Computed effects of mutations in a minibinder against replication factor A protein 3

The target is replication factor A protein 3 from Neocallimastigaceae; the sequence shown may be one domain of it.

Target sequence: MEDSVVIPRINSSMFREYRDRIVRVVGQVLSTGNNNTIFLTTSDQGNINVTVNHMRAPYENSRFVEVIGQVTGDDSITETSPALSLGDNFDLESYNKLIQYQRKFTDIF

Starting binder design: SPLEKIRKLKKEARELLALLYHYYGLDPNDDAYFELENGDEKIEFSKDDFTPENYSEERYEKAFEVFKRIESKFEELEELESQ

Predicted structure:
Amino acid sequence: MEDSVVIPRINSSMFREYRDRIVRVVGQVLSTGNNNTIFLTTSDQGNINVTVNHMRAPYENSRFVEVIGQVTGDDSITETSPALSLGDNFDLESYNKLIQYQRKFTDIF
Amino acid sequence: SPLEKIRKLKKEARELLALLYHYYGLDPNDDAYFELENGDEKIEFSKDDFTPENYSEERYEKAFEVFKRIESKFEELEELESQ
């Protein structure tokens, strides 16, 4: 456990449950602004805000990203690692179904 | 037995999931090494082969094919576990 860290993949509906934990969340970039805050729409259609501590380029160069960070509120996450660009055609609908299966079959994910 | 079938389906689902994360450009959560047959093709992976990369258009098509196979496995699992 201490030598291997599994960073769970969650959706916006799970943020309260995962408060203070480091997680992965996938979403579509809504706006990048000029500050250190990015807004995403998640695969379950929630809106979350991201506090960016790394390069902003992933959010500016891609419609879809995976954010890795600590949940700081019911709809807020603060980056702990650089975000991953997922391109412009990522399949959020399929991804949402995977999160639903993850909750049902926890020993697979 | 039903339990053996469930275990086999879960193993297959884990292997397909690792492949799906590869096509998505996402890091897999599990230390998996496996061989997969995708049609007539065997696909061999380990955790060290999975990196977070930008997703290409061709990979979207392959990802969807793998997703449908995963969905089928989960549907079968849901049916077996409801018995």

The structures and the binding outcomes described here are all computed, and none has been measured.

Step 1 combines three mutations: leucine 17 to isoleucine, tyrosine 24 to methionine and phenylalanine 64 to lysine. The triple variant is predicted to keep the affinity of the starting design, which remains the reference. On binder helix 1, Ile17 still packs against the target's Phe109, as Leu17 did, while Met24 keeps Tyr24's contact with target Phe90 but loses the one with Leu98. On helix 2, Phe64 makes little contact, whereas Lys64 forms a salt bridge with target Asp91. Binder Tyr60 loses its hydrogen bond to the backbone of target Leu86, so gains and losses may offset each other.

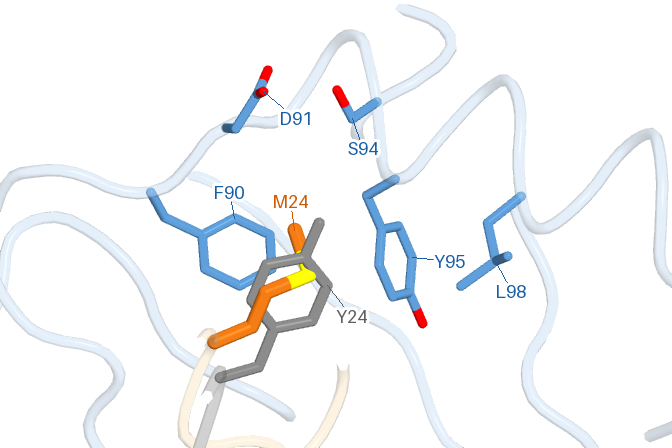
Close-up of tyrosine 24 to methionine, with the old side chain gray, the new one orange and the target's Phe90, Asp91, Ser94, Tyr95 and Leu98 blue. The close-ups each come from a single predicted structure, whose polar contacts are dashed; some don't hold up in repeat predictions, and the text doesn't count them.

Step 2 makes one mutation on helix 2, phenylalanine 74 to leucine. Incorporating it is not expected to alter affinity, and the best design so far stays as it was. Phe74 packs against the target's Tyr101, Phe105, Ile108 and Phe109; Leu74 keeps all of these except Ile108. Leucine is smaller but still greasy, which probably lets it serve in this largely nonpolar pocket.

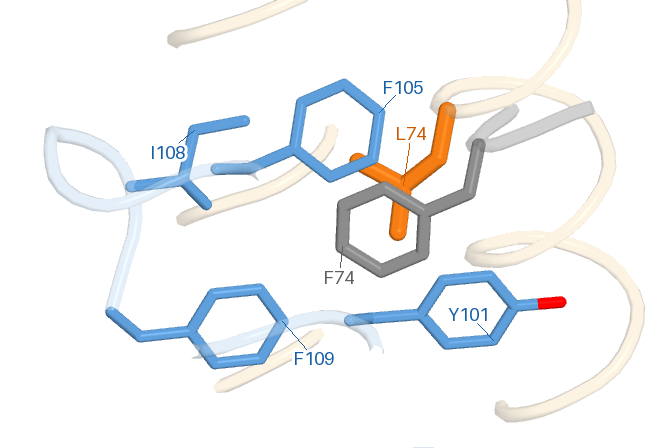
Close-up of phenylalanine 74 to leucine beside the target's Tyr101, Phe105, Ile108 and Phe109.

Step 3 turns to a binder loop with proline 52 to aspartate. In the computed comparison this mutation seems not to matter for binding, and it is not carried forward. Pro52 has no steady contact with the target, and Asp52 only gains packing against target Leu84. An acidic side chain has little to offer a nonpolar leucine, which may be why the extra contact brings no benefit.

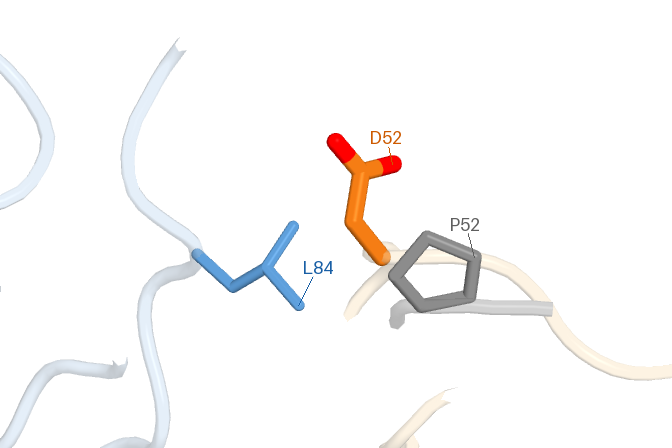
Close-up of proline 52 to aspartate beside the target's Leu84.

Step 4 joins tyrosine 24 to asparagine on helix 1 with glutamate 57 to tryptophan and glutamate 78 to alanine on helix 2. On this prediction, the three together would make binding much weaker, and the best design so far is kept. Before the change, Tyr24 packs on target Phe90 and Leu98, Glu57 hydrogen-bonds to target Asn89, and Glu78 holds target Lys104 through a salt bridge. The model gives no reliable placement for the new side chains. Alanine cannot carry Glu78's charge, a likely part of the loss, but the three effects cannot be separated.

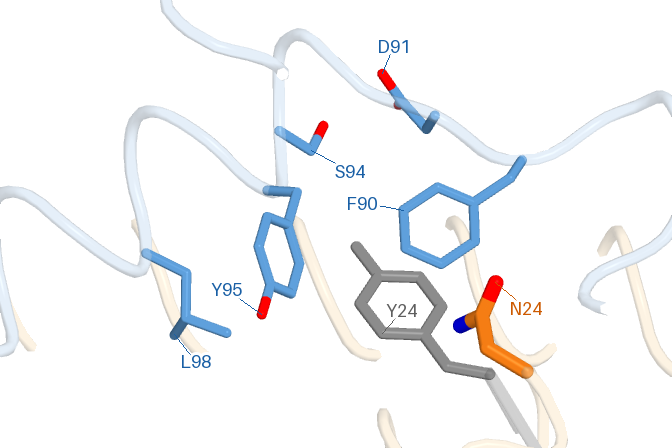
Close-up of tyrosine 24 to asparagine beside the target's Phe90, Asp91, Ser94, Tyr95 and Leu98.

Step 5 tests glutamate 71 to leucine on helix 2. The modelled outcome of this mutation for engagement of the target is a large loss, so Glu71 stays. Glu71 forms a salt bridge with target Lys97. Leucine has no charge with which to replace it, and this is the probable reason for the drop, although the variant's own contacts are not predicted reliably enough to describe.

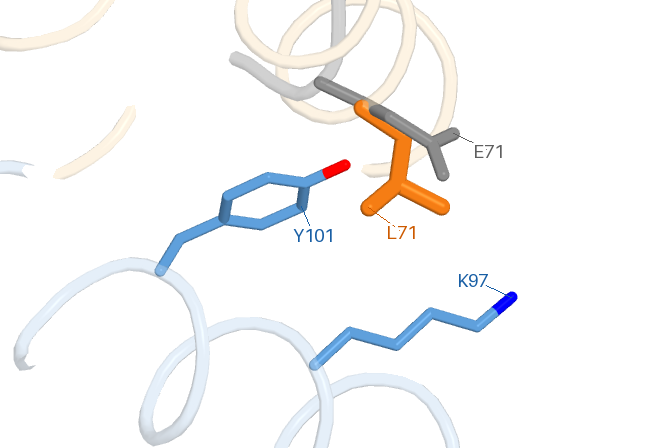
Close-up of glutamate 71 to leucine beside the target's Lys97 and Tyr101.

Step 6 returns to the same position with glutamate 71 to aspartate. This variant is predicted to gain affinity for the target, and it becomes the best design so far. Asp71 keeps the salt bridge with target Lys97, packs against Lys97 and Tyr101, and adds a hydrogen bond to Tyr101. The benefit plausibly comes from keeping the negative charge while engaging a second target residue.

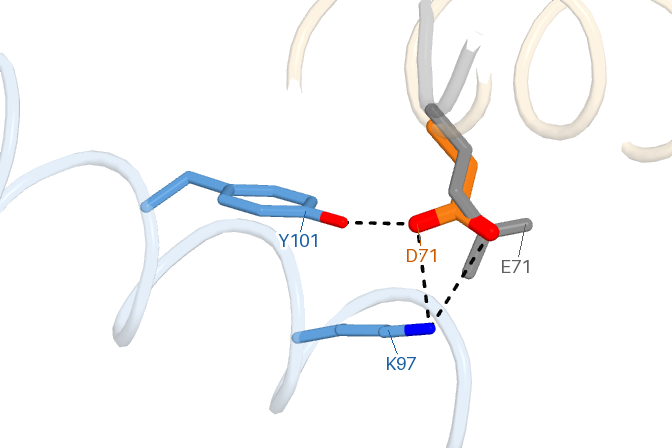
Close-up of glutamate 71 to aspartate beside the target's Lys97 and Tyr101.

Step 7 combines arginine 14 to methionine and tyrosine 24 to tryptophan on helix 1 with phenylalanine 67 to aspartate on helix 2. Incorporating all three is expected to reduce affinity, and none is kept. Met14 still packs on target Ile108 but loses Arg14's hydrogen bond to the backbone of Asp107. Trp24 touches more of the target than Tyr24 did, adding Ser94 and Leu98 to Phe90 and Tyr95. Asp67 gives up Phe67's packing on Ser94, Lys97 and Leu98 for a hydrogen bond to Ser94 and a salt bridge with Lys97, but it also lies near the like-charged Asp91. That repulsion may contribute, though no single mutation can be blamed.

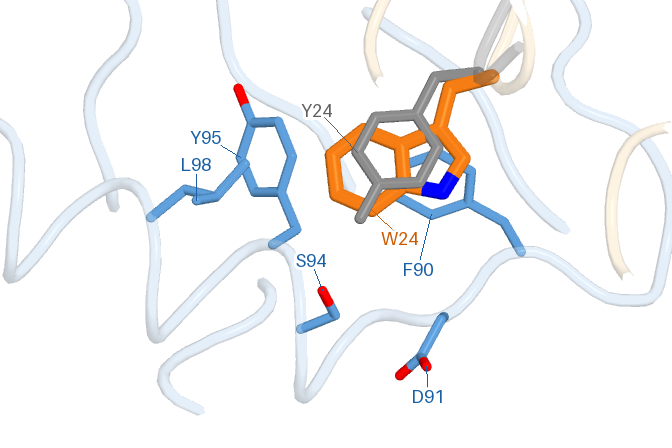
Close-up of tyrosine 24 to tryptophan beside the target's Phe90, Asp91, Ser94, Tyr95 and Leu98.

Step 8 isolates position 67 with phenylalanine 67 to threonine. By computation, this mutation seems to hurt binding badly, and Phe67 is retained. Thr67 still packs on target Ser94 but no longer reaches Lys97 or Leu98. Threonine is smaller and more polar than phenylalanine, so the lost nonpolar contact is a likely cause. Binder Asp71 also loses its packing on target Tyr101.

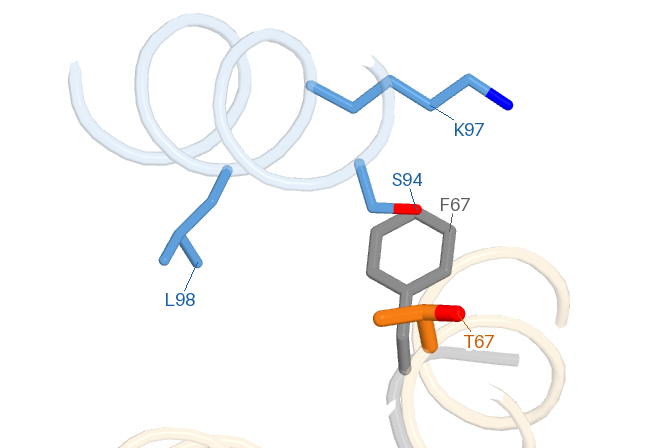
Close-up of phenylalanine 67 to threonine beside the target's Ser94, Lys97 and Leu98.

Step 9 changes leucine 17 to tyrosine on helix 1. On this prediction, the mutation would make binding weaker, and the best design so far is unchanged. Tyr17 keeps the packing on target Phe109 and adds both packing on Leu98 and a hydrogen bond to that residue's backbone. The local contacts therefore do not explain the loss; the larger side chain may simply fit less well here.

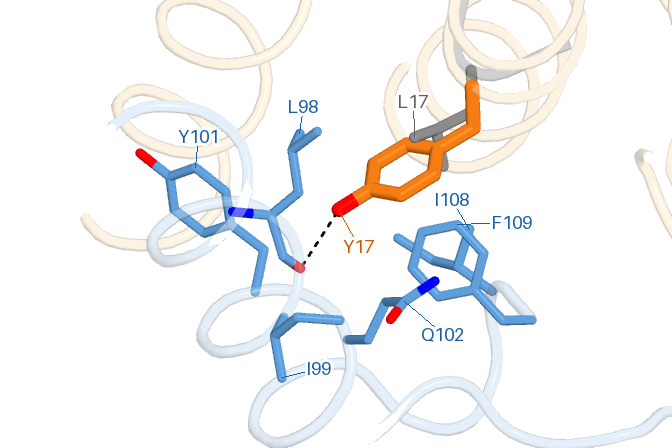
Close-up of leucine 17 to tyrosine beside the target's Leu98, Ile99, Tyr101, Gln102, Ile108 and Phe109.

Step 10 brings together arginine 14 to serine and tyrosine 24 to phenylalanine on helix 1, and phenylalanine 74 to tryptophan on helix 2. The predicted outcome of this trio for engagement of the target is a large loss, and it is set aside. In the design being changed, Arg14 hydrogen-bonds to the backbone of target Asp107, Tyr24 packs on Phe90 and Tyr95, and Phe74 fills the space between Tyr101, Phe105, Ile108 and Phe109. The new side chains have no dependable modelled positions, so the contacts cannot show which change does the damage.

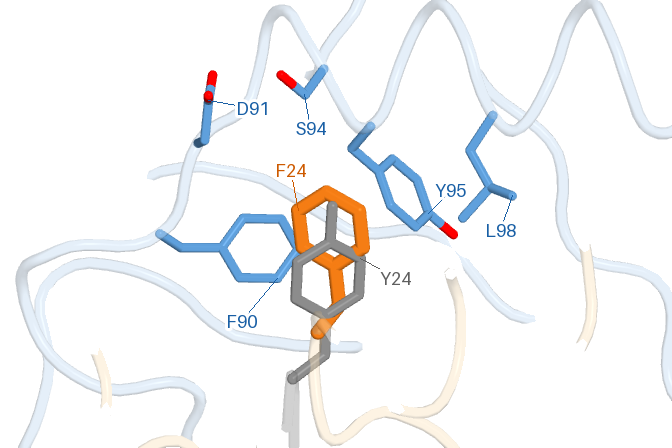
Close-up of tyrosine 24 to phenylalanine beside the target's Phe90, Asp91, Ser94, Tyr95 and Leu98.

Step 11 pairs aspartate 27 to glutamate, in a loop, with tyrosine 60 to isoleucine and isoleucine 70 to leucine, both on helix 2. The triple variant is predicted to gain affinity, and all three mutations are carried forward. Glu27 keeps the salt bridge with target Arg24 and packs on it, while the binder's backbone at this position hydrogen-bonds to target Arg9. Ile60 still packs on target Asn89 but loses Tyr60's packing on Phe90 and its hydrogen bonds to the backbones of Leu86, Asp88 and Asn89. Residue 70 makes little contact either way. The stronger engagement of Arg24 may help, but the gain belongs to the set.

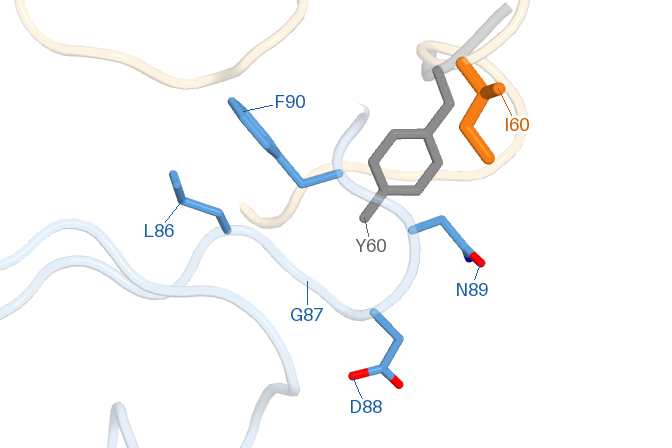
Close-up of tyrosine 60 to isoleucine beside the target's Leu86, Gly87, Asp88, Asn89 and Phe90.

Step 12 makes a single loop mutation, tyrosine 55 to proline. Incorporating it is expected to boost affinity, and the result becomes the best design so far. Pro55 keeps Tyr55's packing on target Leu86 but gives up Asn89 and Phe90. Nearby, the binder's Asn54 side chain gains a hydrogen bond to the backbone of target Gly87, and Ile60 now packs on Phe90. These neighboring gains may outweigh the contacts lost by the smaller side chain.

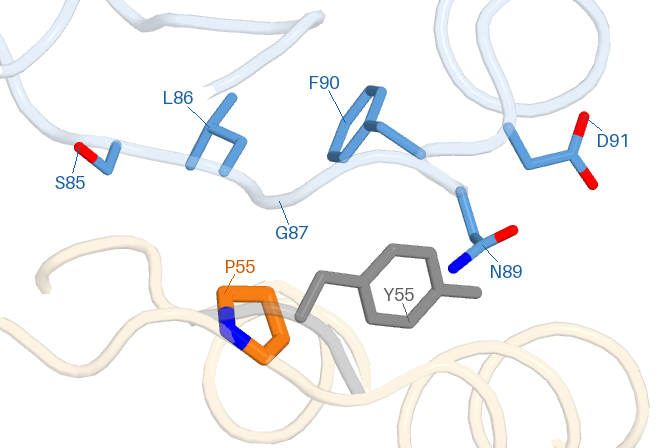
Close-up of tyrosine 55 to proline beside the target's Ser85, Leu86, Gly87, Asn89, Phe90 and Asp91.

Step 13 revisits helix 1 with leucine 17 to valine. In the model this mutation seems not to matter for binding, and leucine is kept. Val17 holds on to target Phe109 but loses Leu17's packing on Ile108. Valine is slightly smaller and equally nonpolar, which probably keeps the cost low.

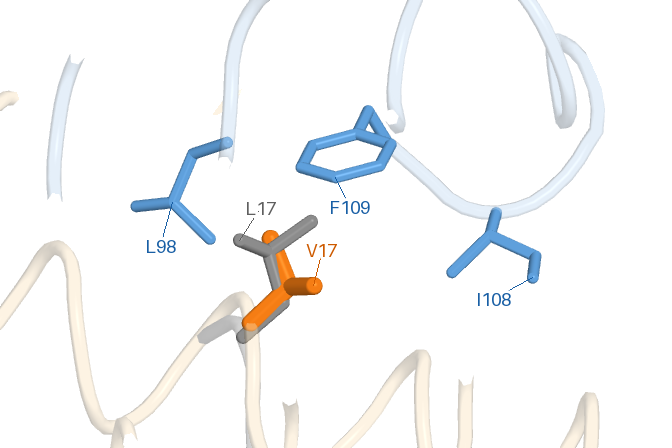
Close-up of leucine 17 to valine beside the target's Leu98, Ile108 and Phe109.

Step 14 changes alanine 32 to leucine in a binder loop. On this prediction, the mutation would make binding weaker, and Ala32 stays. Neither side chain has a steady contact with the target, and the only noted change elsewhere is that binder Glu27 gains packing on target Arg24. The contacts do not explain the loss.

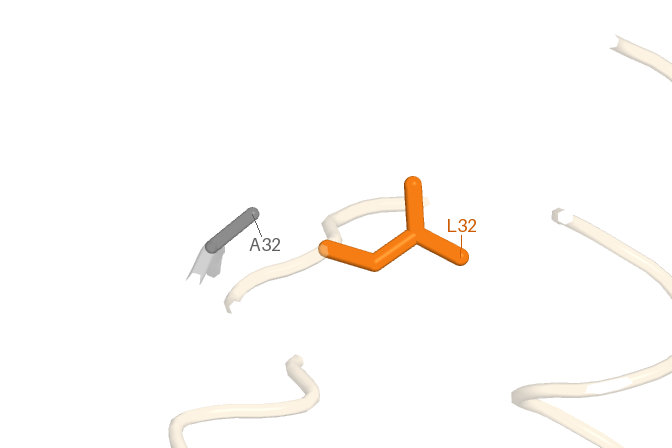
Close-up of alanine 32 to leucine, with the old binder laid onto the new pose; no target residue is close enough to be drawn.

Step 15 places three mutations on helix 2: glutamate 57 to lysine, phenylalanine 74 to leucine and glutamate 75 to lysine. The computed outcome of the combination for engagement of the target is a loss, and the best design so far stands. Lys57 still packs on target Asn89, and Leu74 again loses only Ile108. Lys75, however, sits close to the like-charged target Lys97, and binder Asp71 loses its packing on that same lysine. Repulsion at Lys97 is a reasonable suspicion, but the combination does not prove it.

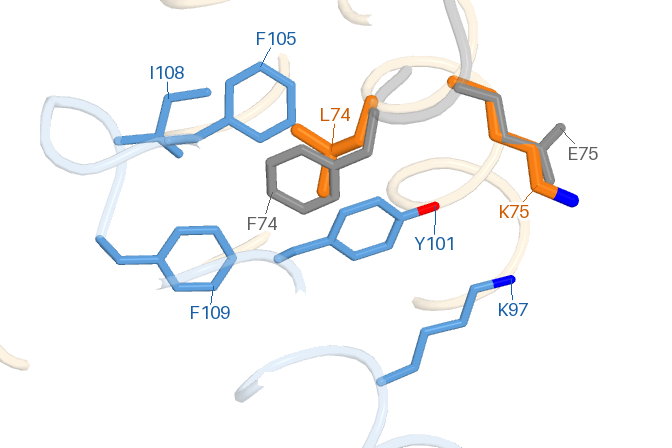
Close-up of phenylalanine 74 to leucine and glutamate 75 to lysine beside the target's Lys97, Tyr101, Phe105, Ile108 and Phe109.

Step 16 combines proline 52 to glutamine and asparagine 54 to threonine, both in a loop, with phenylalanine 74 to valine on helix 2. The triple variant is predicted to lose affinity, and none of its mutations is adopted. Gln52 keeps the packing on target Leu84 and adds a hydrogen bond to the backbone of Ser85. Thr54 loses Asn54's hydrogen bond to the backbone of Gly87, and Val74 keeps Tyr101 and Phe105 but not Ile108 or Phe109. Valine's smaller size may leave this pocket underfilled, though the shares of the three cannot be told apart.

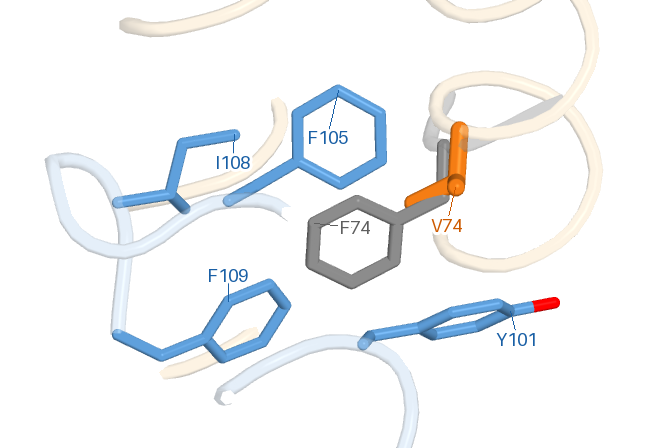
Close-up of phenylalanine 74 to valine beside the target's Tyr101, Phe105, Ile108 and Phe109.

The best design overall is therefore the one reached at step 12. It carries glutamate 71 to aspartate, aspartate 27 to glutamate, tyrosine 60 to isoleucine, isoleucine 70 to leucine and tyrosine 55 to proline, and its predicted binding is far better than that of the starting design.

Best design: SPLEKIRKLKKEARELLALLYHYYGLEPNDDAYFELENGDEKIEFSKDDFTPENPSEERIEKAFEVFKRLDSKFEELEELESQ

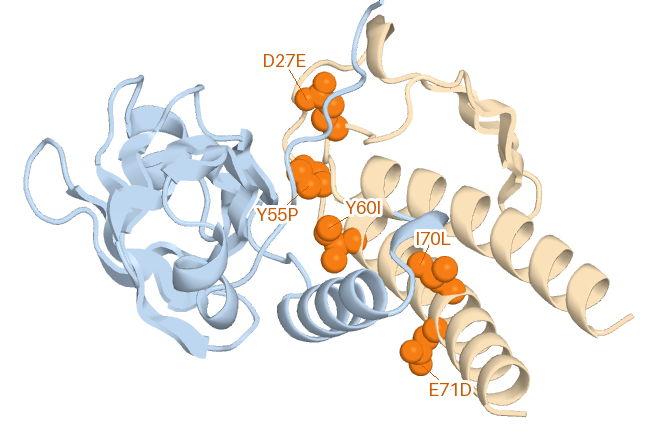
The whole final complex, with the target pale blue, the binder pale orange and the side chains that differ from the start shown as orange spheres.

For this target, the predictions favor an acidic side chain at binder position 71, facing target Lys97 and Tyr101. Aspartate is better than glutamate there, and leucine costs a great deal. They also favor a large aromatic at position 67, against Ser94, Lys97 and Leu98: threonine alone is very costly, and aspartate appears only in a losing combination.

Position 17, beside target Ile108 and Phe109, suits a mid-sized nonpolar side chain. Leucine and valine are predicted to be equivalent, isoleucine is tolerated within a neutral set, and tyrosine is worse. Position 74 calls for a nonpolar side chain that fills the pocket around Tyr101, Phe105, Ile108 and Phe109. Phenylalanine serves well and leucine alone is neutral, while valine and tryptophan occur only in losing combinations.

In the loops, proline at position 55 is favored over tyrosine, next to an Asn54 that can reach the backbone of Gly87. An acid at position 27 pairs with target Arg24; glutamate there belongs to a winning set, so its own share is unknown. The same doubt covers isoleucine at position 60. Position 24 is unresolved, since its replacements were never tested alone.

What to avoid, on these predictions, is removing the negative charge facing Lys97 or trimming the aromatic at position 67. Adding positive charge near Lys97 is a suspected risk, as is giving up Glu78's salt bridge with Lys104, but neither was tested alone. Leucine at position 32 is also best avoided, although the contacts give no reason why.